Reshaping a minibinder against a bacterial glyoxalase-family protein

The starting design is a three-helix minibinder of 72 residues that lies against helices and strands of its target, a bacterial glyoxalase/bleomycin resistance protein/dioxygenase. All structures and outcomes here are computed, and none is measured.

Target sequence: MKPTFPAAVPEIPVRDIQAAAAYYQNHFGFTLDWLATDLGLAGISKGQCRLFLADADFRQHYGTAGPVLTWLNLDSNDEVDALYRSWRASEARLLCAPESKPWGLHEFTAADPDGNLFRVFHDFGTAGRAEAG

Starting binder sequence: MKYSYEDLKDELRLFYKWRRLRKEYGPDNKEVTDTYFDVHATIVGMIADMTRVDKNYDAYNEIFAEVAKENQ

Structure prediction before any mutation:
Amino acid sequence: MKPTFPAAVPEIPVRDIQAAAAYYQNHFGFTLDWLATDLGLAGISKGQCRLFLADADFRQHYGTAGPVLTWLNLDSNDEVDALYRSWRASEARLLCAPESKPWGLHEFTAADPDGNLFRVFHDFGTAGRAEAG
Amino acid sequence: MKYSYEDLKDELRLFYKWRRLRKEYGPDNKEVTDTYFDVHATIVGMIADMTRVDKNYDAYNEIFAEVAKENQ
Repeated sequence: MKPTFPAAVPEIPVRDIQAAAAYYQNHFGFTLDWLATDLGLAGISKGQCRLFLADADFRQHYGTAGPVLTWLNLDSNDEVDALYRSWRASEARLLCAPESKPWGLHEFTAADPDGNLFRVFHDFGTAGRAEAG
Repeated sequence: MKYSYEDLKDELRLFYKWRRLRKEYGPDNKEVTDTYFDVHATIVGMIADMTRVDKNYDAYNEIFAEVAKENQ
């Protein structure tokens, strides 16, 4: 019997823990669960997605790892479009609009102020390949 | 396996002790760097484990504020 991995909690590098916590809450729609300002660490979540935000003081011996790209795999093209509209309305930094790519992903990219990225996508190519096959 | 709120407070007190050591001896001092990993890894693990099942986030935020005030 092989063990499964639990859900991961990625640690997102940020320059200013309070500004980043506010950005993720107000522009990406995360809930700010807890904030330890002196520690330079915060916990945010949305549904099953849990992230830590960590500043340079917290990470001081990790070097300059980052920025981080996180892929968010949504259940449909429509959900990708809906999240885009929601993040546009909340004035998140959006690098591109949703587009169905030749490689079978319907996707868009957003950024936080520290250059960390979300790639929001749905894989529609599997369904198309099944119909063709 | 199970951490109490008092366990979290105690670990945060060690974090503030580490911060005082860093201020006094500098960030490159061996004791400071060795203590950094012991404290920071333990705090992250503790918070992650506790918040997996205990979603009373107000309690955690009150603890962060309380221990910070103790170390002024």

The binder's first helix meets target Asp38 and Leu39. Its second runs past target His61, Phe58 and Phe52 to Arg50, and its third covers the target strand from Asp33 to Ala36. Mutations are always in the binder, and each design is compared with its parent, the best design so far.

Binder Tyr36 hydrogen-bonds to the backbone of target Phe58 and rests against Gln60 and His61. What does Tyr36 to Glu do?

Prediction: Predicted affinity is about the same, and the parent stays. Glu36 has no lasting target contact, which suggests that the tyrosine's contacts add little in this pose.

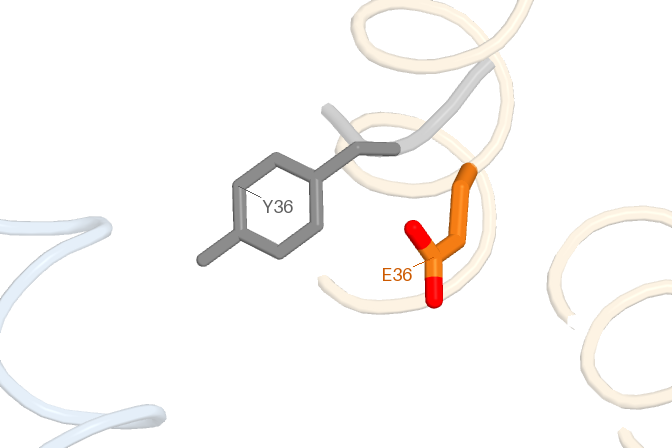
Tyr36 to Glu, with the old binder laid onto the new pose and no target residue near enough to draw; close-ups show old side chains in gray, new ones in orange and target residues in blue. Each close-up shows one of several predicted models, with close polar atoms joined by dashes; the discussion ignores those that don't recur across predictions.

Binder Tyr57 lies against target Asp33 and Trp34. What happens with Tyr57 to Phe?

Prediction: Predicted binding is essentially unchanged, so Tyr57 is retained. Phenylalanine touches the same residues, and the hydroxyl appears dispensable.

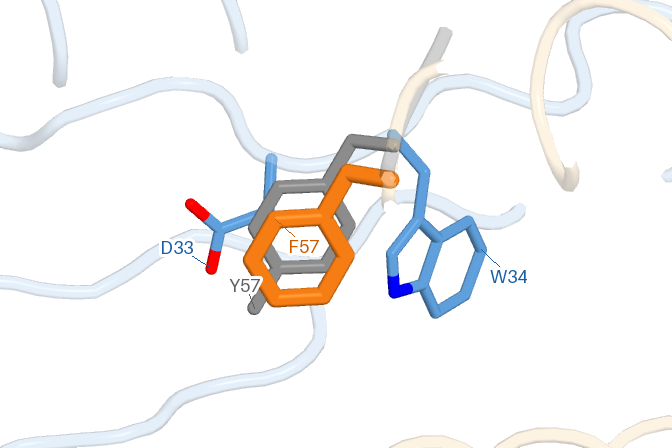
Tyr57 to Phe, with target Asp33 and Trp34.

Binder Tyr16 touches and hydrogen-bonds to target Asp38, while Arg19 forms a salt bridge with it. How do Tyr16 to Phe and Arg19 to Gln fare together?

Prediction: The design is a poorer predicted binder and is set aside. Phe16 still touches the aspartate but cannot hydrogen-bond to it, and neutral Gln19 bonds to its backbone instead. The carboxylate probably misses its polar partners, though the two effects cannot be separated.

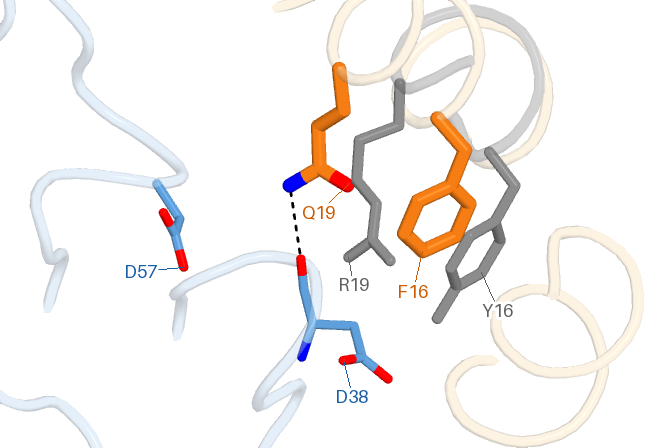
Tyr16 to Phe and Arg19 to Gln, with target Asp38 and Asp57.

Binder Thr33, in the second helix, touches target His61. What follows from Thr33 to Glu?

Prediction: The mutation is predicted to improve binding, and this design becomes the parent. Glu33 has no steady target contact, and binder Tyr36 loses its contacts. However, binder His40 gains a hydrogen bond to the target Leu39 backbone, and Arg19 settles against target Asp38. The benefit may come indirectly from a shifted pose.

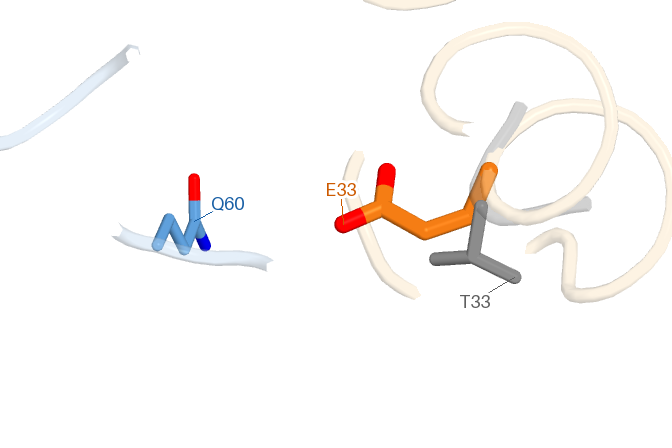
Thr33 to Glu, with target Gln60 and the old binder laid onto the new pose.

Binder Tyr57 still covers target Asp33 and Trp34. What is the effect of Tyr57 to Val?

Prediction: Predicted affinity is lower, and the tyrosine stays. Valine touches Asp33 but no longer Trp34, and binder His40 and Asn61 each lose a hydrogen bond to the target backbone. Since phenylalanine is tolerated here, the position seems to need a ring that reaches the tryptophan.

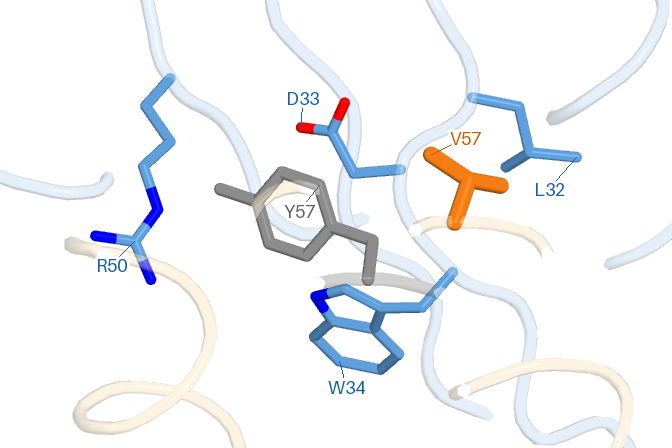
Tyr57 to Val, with target Leu32, Asp33, Trp34 and Arg50.

Binder Asn29 sits in a loop without steady target contact, and binder Arg52 grazes target Arg50. What comes of Asn29 to Tyr with Arg52 to Asn?

Prediction: This is a better predicted binder, and both mutations are carried forward. Tyr29 makes no lasting contact and Asn52 only brushes Arg50, so the contacts do not explain the gain. Removing a positive charge near the target arginine may help, but neither mutation is tested alone.

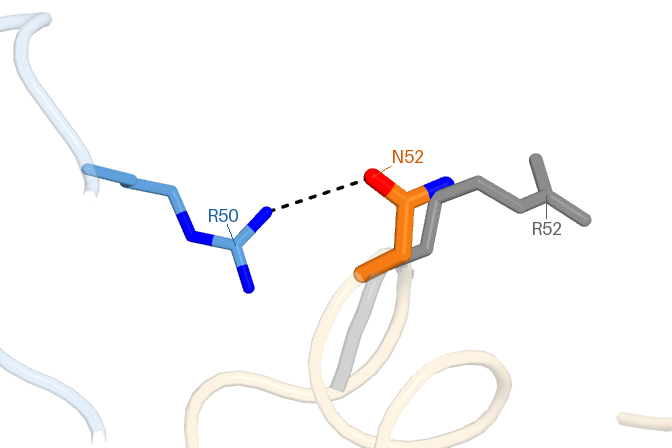
Arg52 to Asn, with target Arg50.

Binder Asn52 skims target Arg50, while binder Asn61 touches target Trp34 and hydrogen-bonds to the backbone of Asp33 and Leu35. What about Asn52 to Ser with Asn61 to Val?

Prediction: The pair is predicted to weaken binding and is dropped. Ser52 is as marginal a contact as before. Val61 still touches Trp34 but has no amide to pair with the strand's backbone, which is the likelier cost.

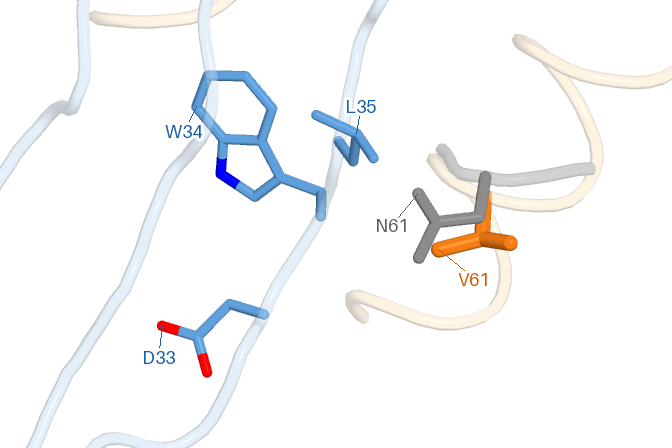
Asn61 to Val, with target Asp33, Trp34 and Leu35.

Binder Tyr16 hydrogen-bonds to target Asp38, and Ile47 rests on target Trp34. How does the design respond to Tyr16 to Lys and Ile47 to Leu?

Prediction: Predicted affinity is far lower, and the parent stands. Despite its complementary charge, Lys16 scarcely reaches Asp38. Leu47 leaves Trp34 and only grazes target Leu39. Either loss could matter, and matching charge or greasiness seems insufficient without the right shape.

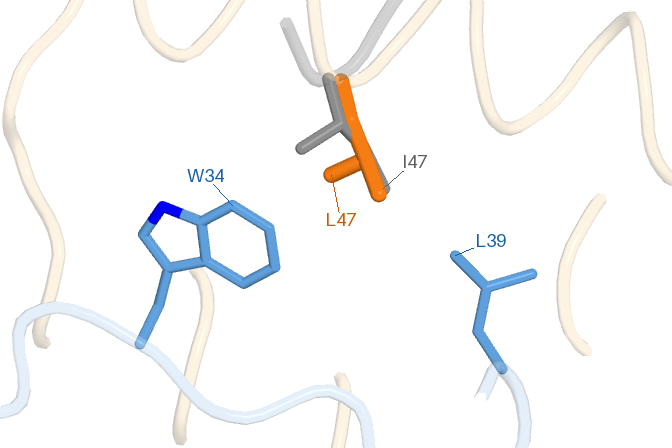
Ile47 to Leu, with target Trp34 and Leu39.

In the parent, neither binder Trp18 nor Glu33 holds a steady target contact. What do Trp18 to Tyr and Glu33 to Thr bring?

Prediction: Together they are predicted to boost binding, giving a new parent with the original threonine restored. Neither new residue contacts the target steadily. Elsewhere, binder Tyr36 and Phe37 move onto target Phe58 as Val44 leaves it, and His40 gains a hydrogen bond to target Tyr62. This repacking may account for the gain, though which mutation drives it is unclear.

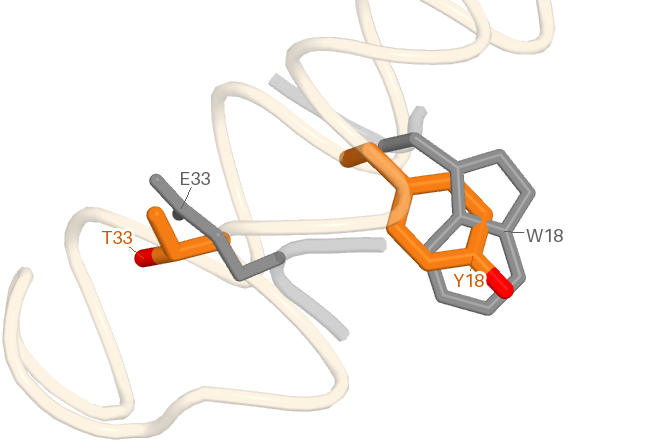
Glu33 to Thr and Trp18 to Tyr, with no target residue near enough to draw.

Binder Arg19 forms its salt bridge with target Asp38, and Thr51 hydrogen-bonds to target Arg50. What results from Arg19 to Tyr and Thr51 to Val?

Prediction: The design is a much poorer predicted binder and is discarded. Tyr19 has no steady contact, and Val51, lacking a hydroxyl, only brushes target Trp34 and Arg50. Losing polar anchors at both ends of the site is a plausible cause.

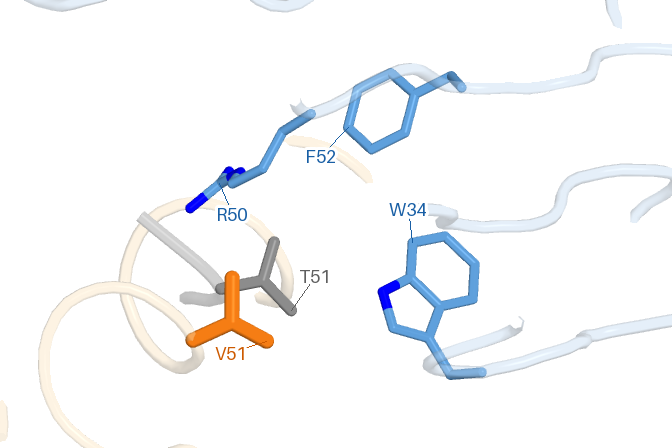
Thr51 to Val, with target Trp34, Arg50 and Phe52.

Binder Phe15 lies on target Asp38 and Leu39. His40 nestles among target Leu39, Phe58 and Tyr62, hydrogen-bonding to the Leu39 backbone and to Tyr62. What happens with Phe15 to Trp and His40 to Tyr?

Prediction: These mutations are predicted to impair binding severely and are not kept. The complex has no reliable modelled arrangement, so new contacts cannot be read. Both rings grow, and crowding around Leu39 is one possibility.

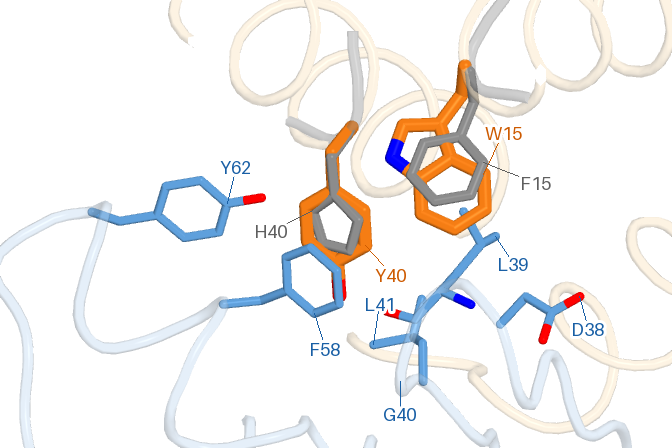
His40 to Tyr and Phe15 to Trp laid onto the parent's pose, with target Asp38, Leu39, Gly40, Leu41, Phe58 and Tyr62.

Binder Ile43 touches target Leu39, and Phe64 spans target Trp34, Leu35 and Ala36. What is the result of Ile43 to Lys with Phe64 to Ala?

Prediction: Predicted affinity falls sharply, leaving the parent in place. The binder finds no dependable position on the target. Putting a charge beside a leucine and removing a broad ring could each undermine hydrophobic packing.

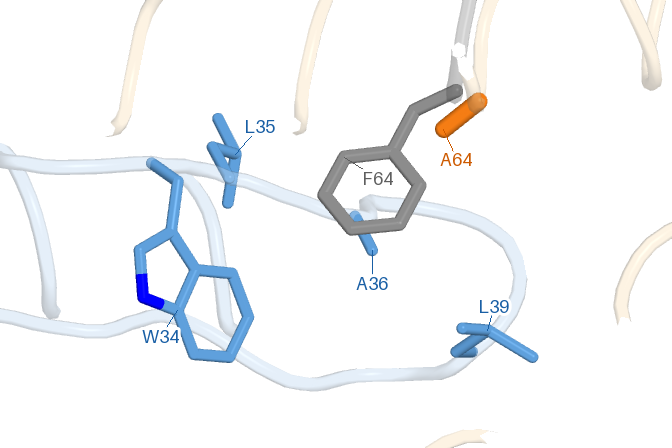
Phe64 to Ala laid onto the parent's pose, with target Trp34, Leu35, Ala36 and Leu39.

Binder Lys55 sits in a loop near the similarly charged target Arg50, and Phe64 covers target Trp34 to Ala36. How do Lys55 to Leu and Phe64 to His fare?

Prediction: They are predicted to diminish binding greatly, and neither is adopted. The modelled placement is too uncertain to show contacts. Any relief of charge repulsion may be outweighed by a smaller, more polar ring on the strand.

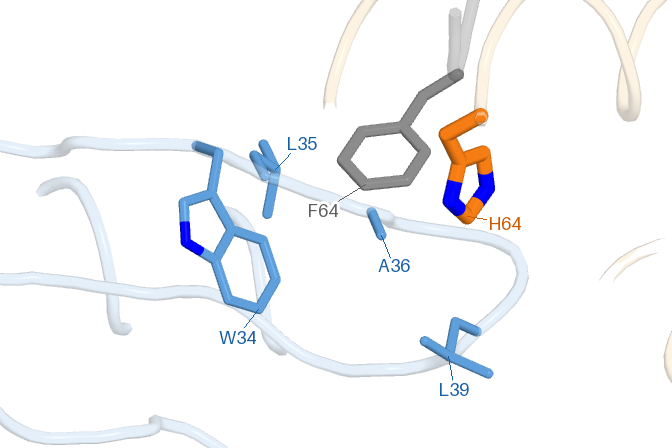
Phe64 to His, with target Trp34, Leu35, Ala36 and Leu39.

Binder Tyr36 now leans on target Phe58, and His40 hydrogen-bonds to target Leu39 and Tyr62. What do Tyr36 to Ile and His40 to Phe do?

Prediction: This is a far poorer predicted binder, so the parent remains. Ile36 makes no lasting contact. Phe40 keeps the histidine's packing but none of its hydrogen bonds, and the salt bridge from binder Arg19 also disappears. Since an earlier parent tolerates losing Tyr36, the histidine is the stronger suspect.

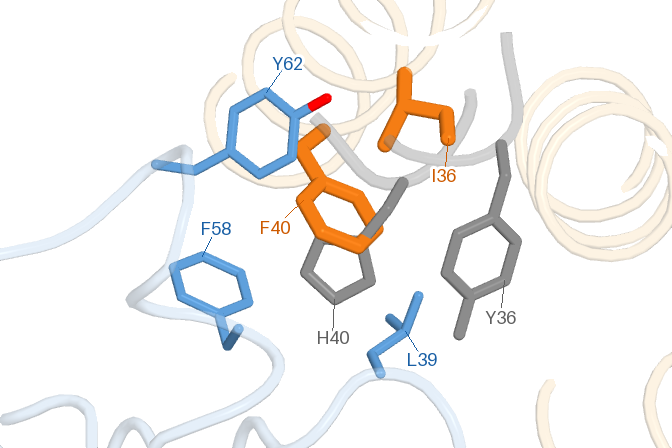
His40 to Phe and Tyr36 to Ile, with target Leu39, Phe58 and Tyr62.

Binder Val44 touches target Leu41, and Ala48 touches target Phe52. What follows from Val44 to Ala and Ala48 to Ile?

Prediction: Predicted affinity is lower, and the pair is left behind. Ala44 touches target Phe58 instead of Leu41, and Ile48 stays on Phe52, while binder Tyr36 and Phe37 come off Phe58. Moving bulk along the helix probably alters how it sits.

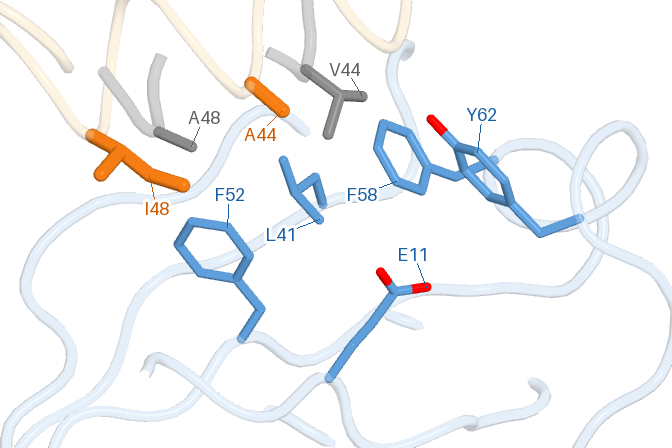
Val44 to Ala and Ala48 to Ile, with target Glu11, Leu41, Phe52, Phe58 and Tyr62.

Binder Tyr36 and His40 both touch target Phe58, with the histidine also bonding to Leu39 and Tyr62. What about Tyr36 to Trp with His40 to Phe?

Prediction: The combination is predicted to weaken binding greatly and is not taken up. No trustworthy pose emerges. Phenylalanine again cannot supply the histidine's hydrogen bonds, and the larger tryptophan may add crowding.

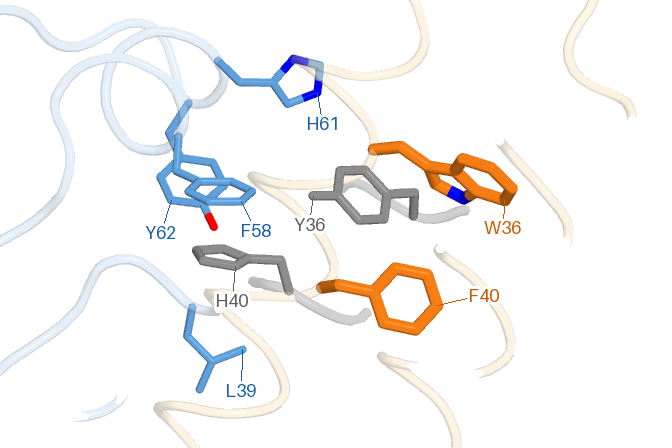
His40 to Phe and Tyr36 to Trp laid onto the parent's pose, with target Leu39, Phe58, His61 and Tyr62.

Binder Tyr36 rests on target Phe58, and Phe64 on target Trp34, Leu35 and Ala36. What comes of Tyr36 to Phe with Phe64 to Arg?

Prediction: Predicted affinity is much lower, and the parent holds. Phe36 keeps its contact. Arg64 touches Ala36 and hydrogen-bonds to the Leu35 backbone, but leaves Trp34, while binder Asn61 loses its own bond to Leu35. As with alanine and histidine at this position, the missing hydrophobic ring is a likely cause.

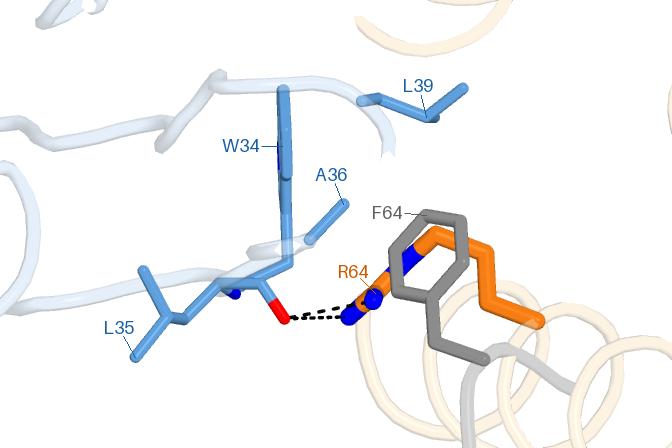
Phe64 to Arg, with target Trp34, Leu35, Ala36 and Leu39.

The best design overall carries Trp18 to Tyr, Asn29 to Tyr and Arg52 to Asn. It is a far better predicted binder than the start, with a confidently modelled interface, although none of these three residues makes a firm target contact.

Final binder sequence: MKYSYEDLKDELRLFYKYRRLRKEYGPDYKEVTDTYFDVHATIVGMIADMTNVDKNYDAYNEIFAEVAKENQ

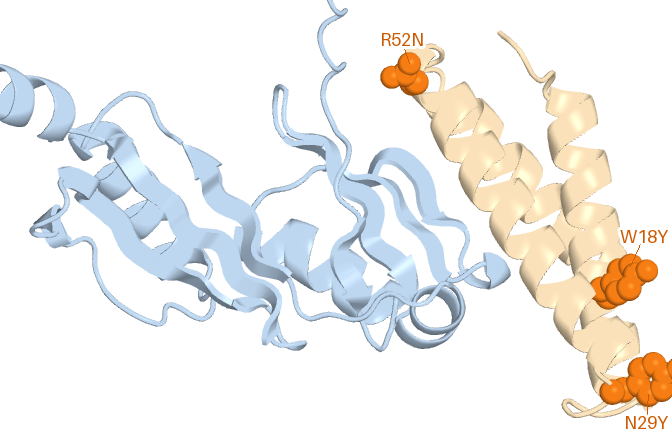
The whole final complex, with the target in pale blue, the binder in pale orange and side chains that differ from the start as orange spheres.

What does this target want from a binder? The predictions favor hydrophobic cover for target Leu39 from binder Leu12, Phe15 and Ile43, and for target Trp34 from Ile47, an aromatic ring at 57 and Phe64. Binder Tyr36 and Phe37 cover target Phe58, while compact Val44 and Ala48 fit against target Leu41 and Phe52. The favored polar partners are binder Tyr16 and Arg19 for target Asp38, His40 for the target Leu39 backbone and Tyr62, Thr51 for target Arg50, and Asn61 for the target strand's backbone.

The predictions argue against replacing those polar partners with nonpolar side chains, shrinking the ring at binder position 57, putting bulkier rings at 40, or placing small or polar residues at 64. Most of this rests on paired mutations, so individual roles remain inferences. The predicted gains come from changes around the edge of the interface that leave these central residues in place.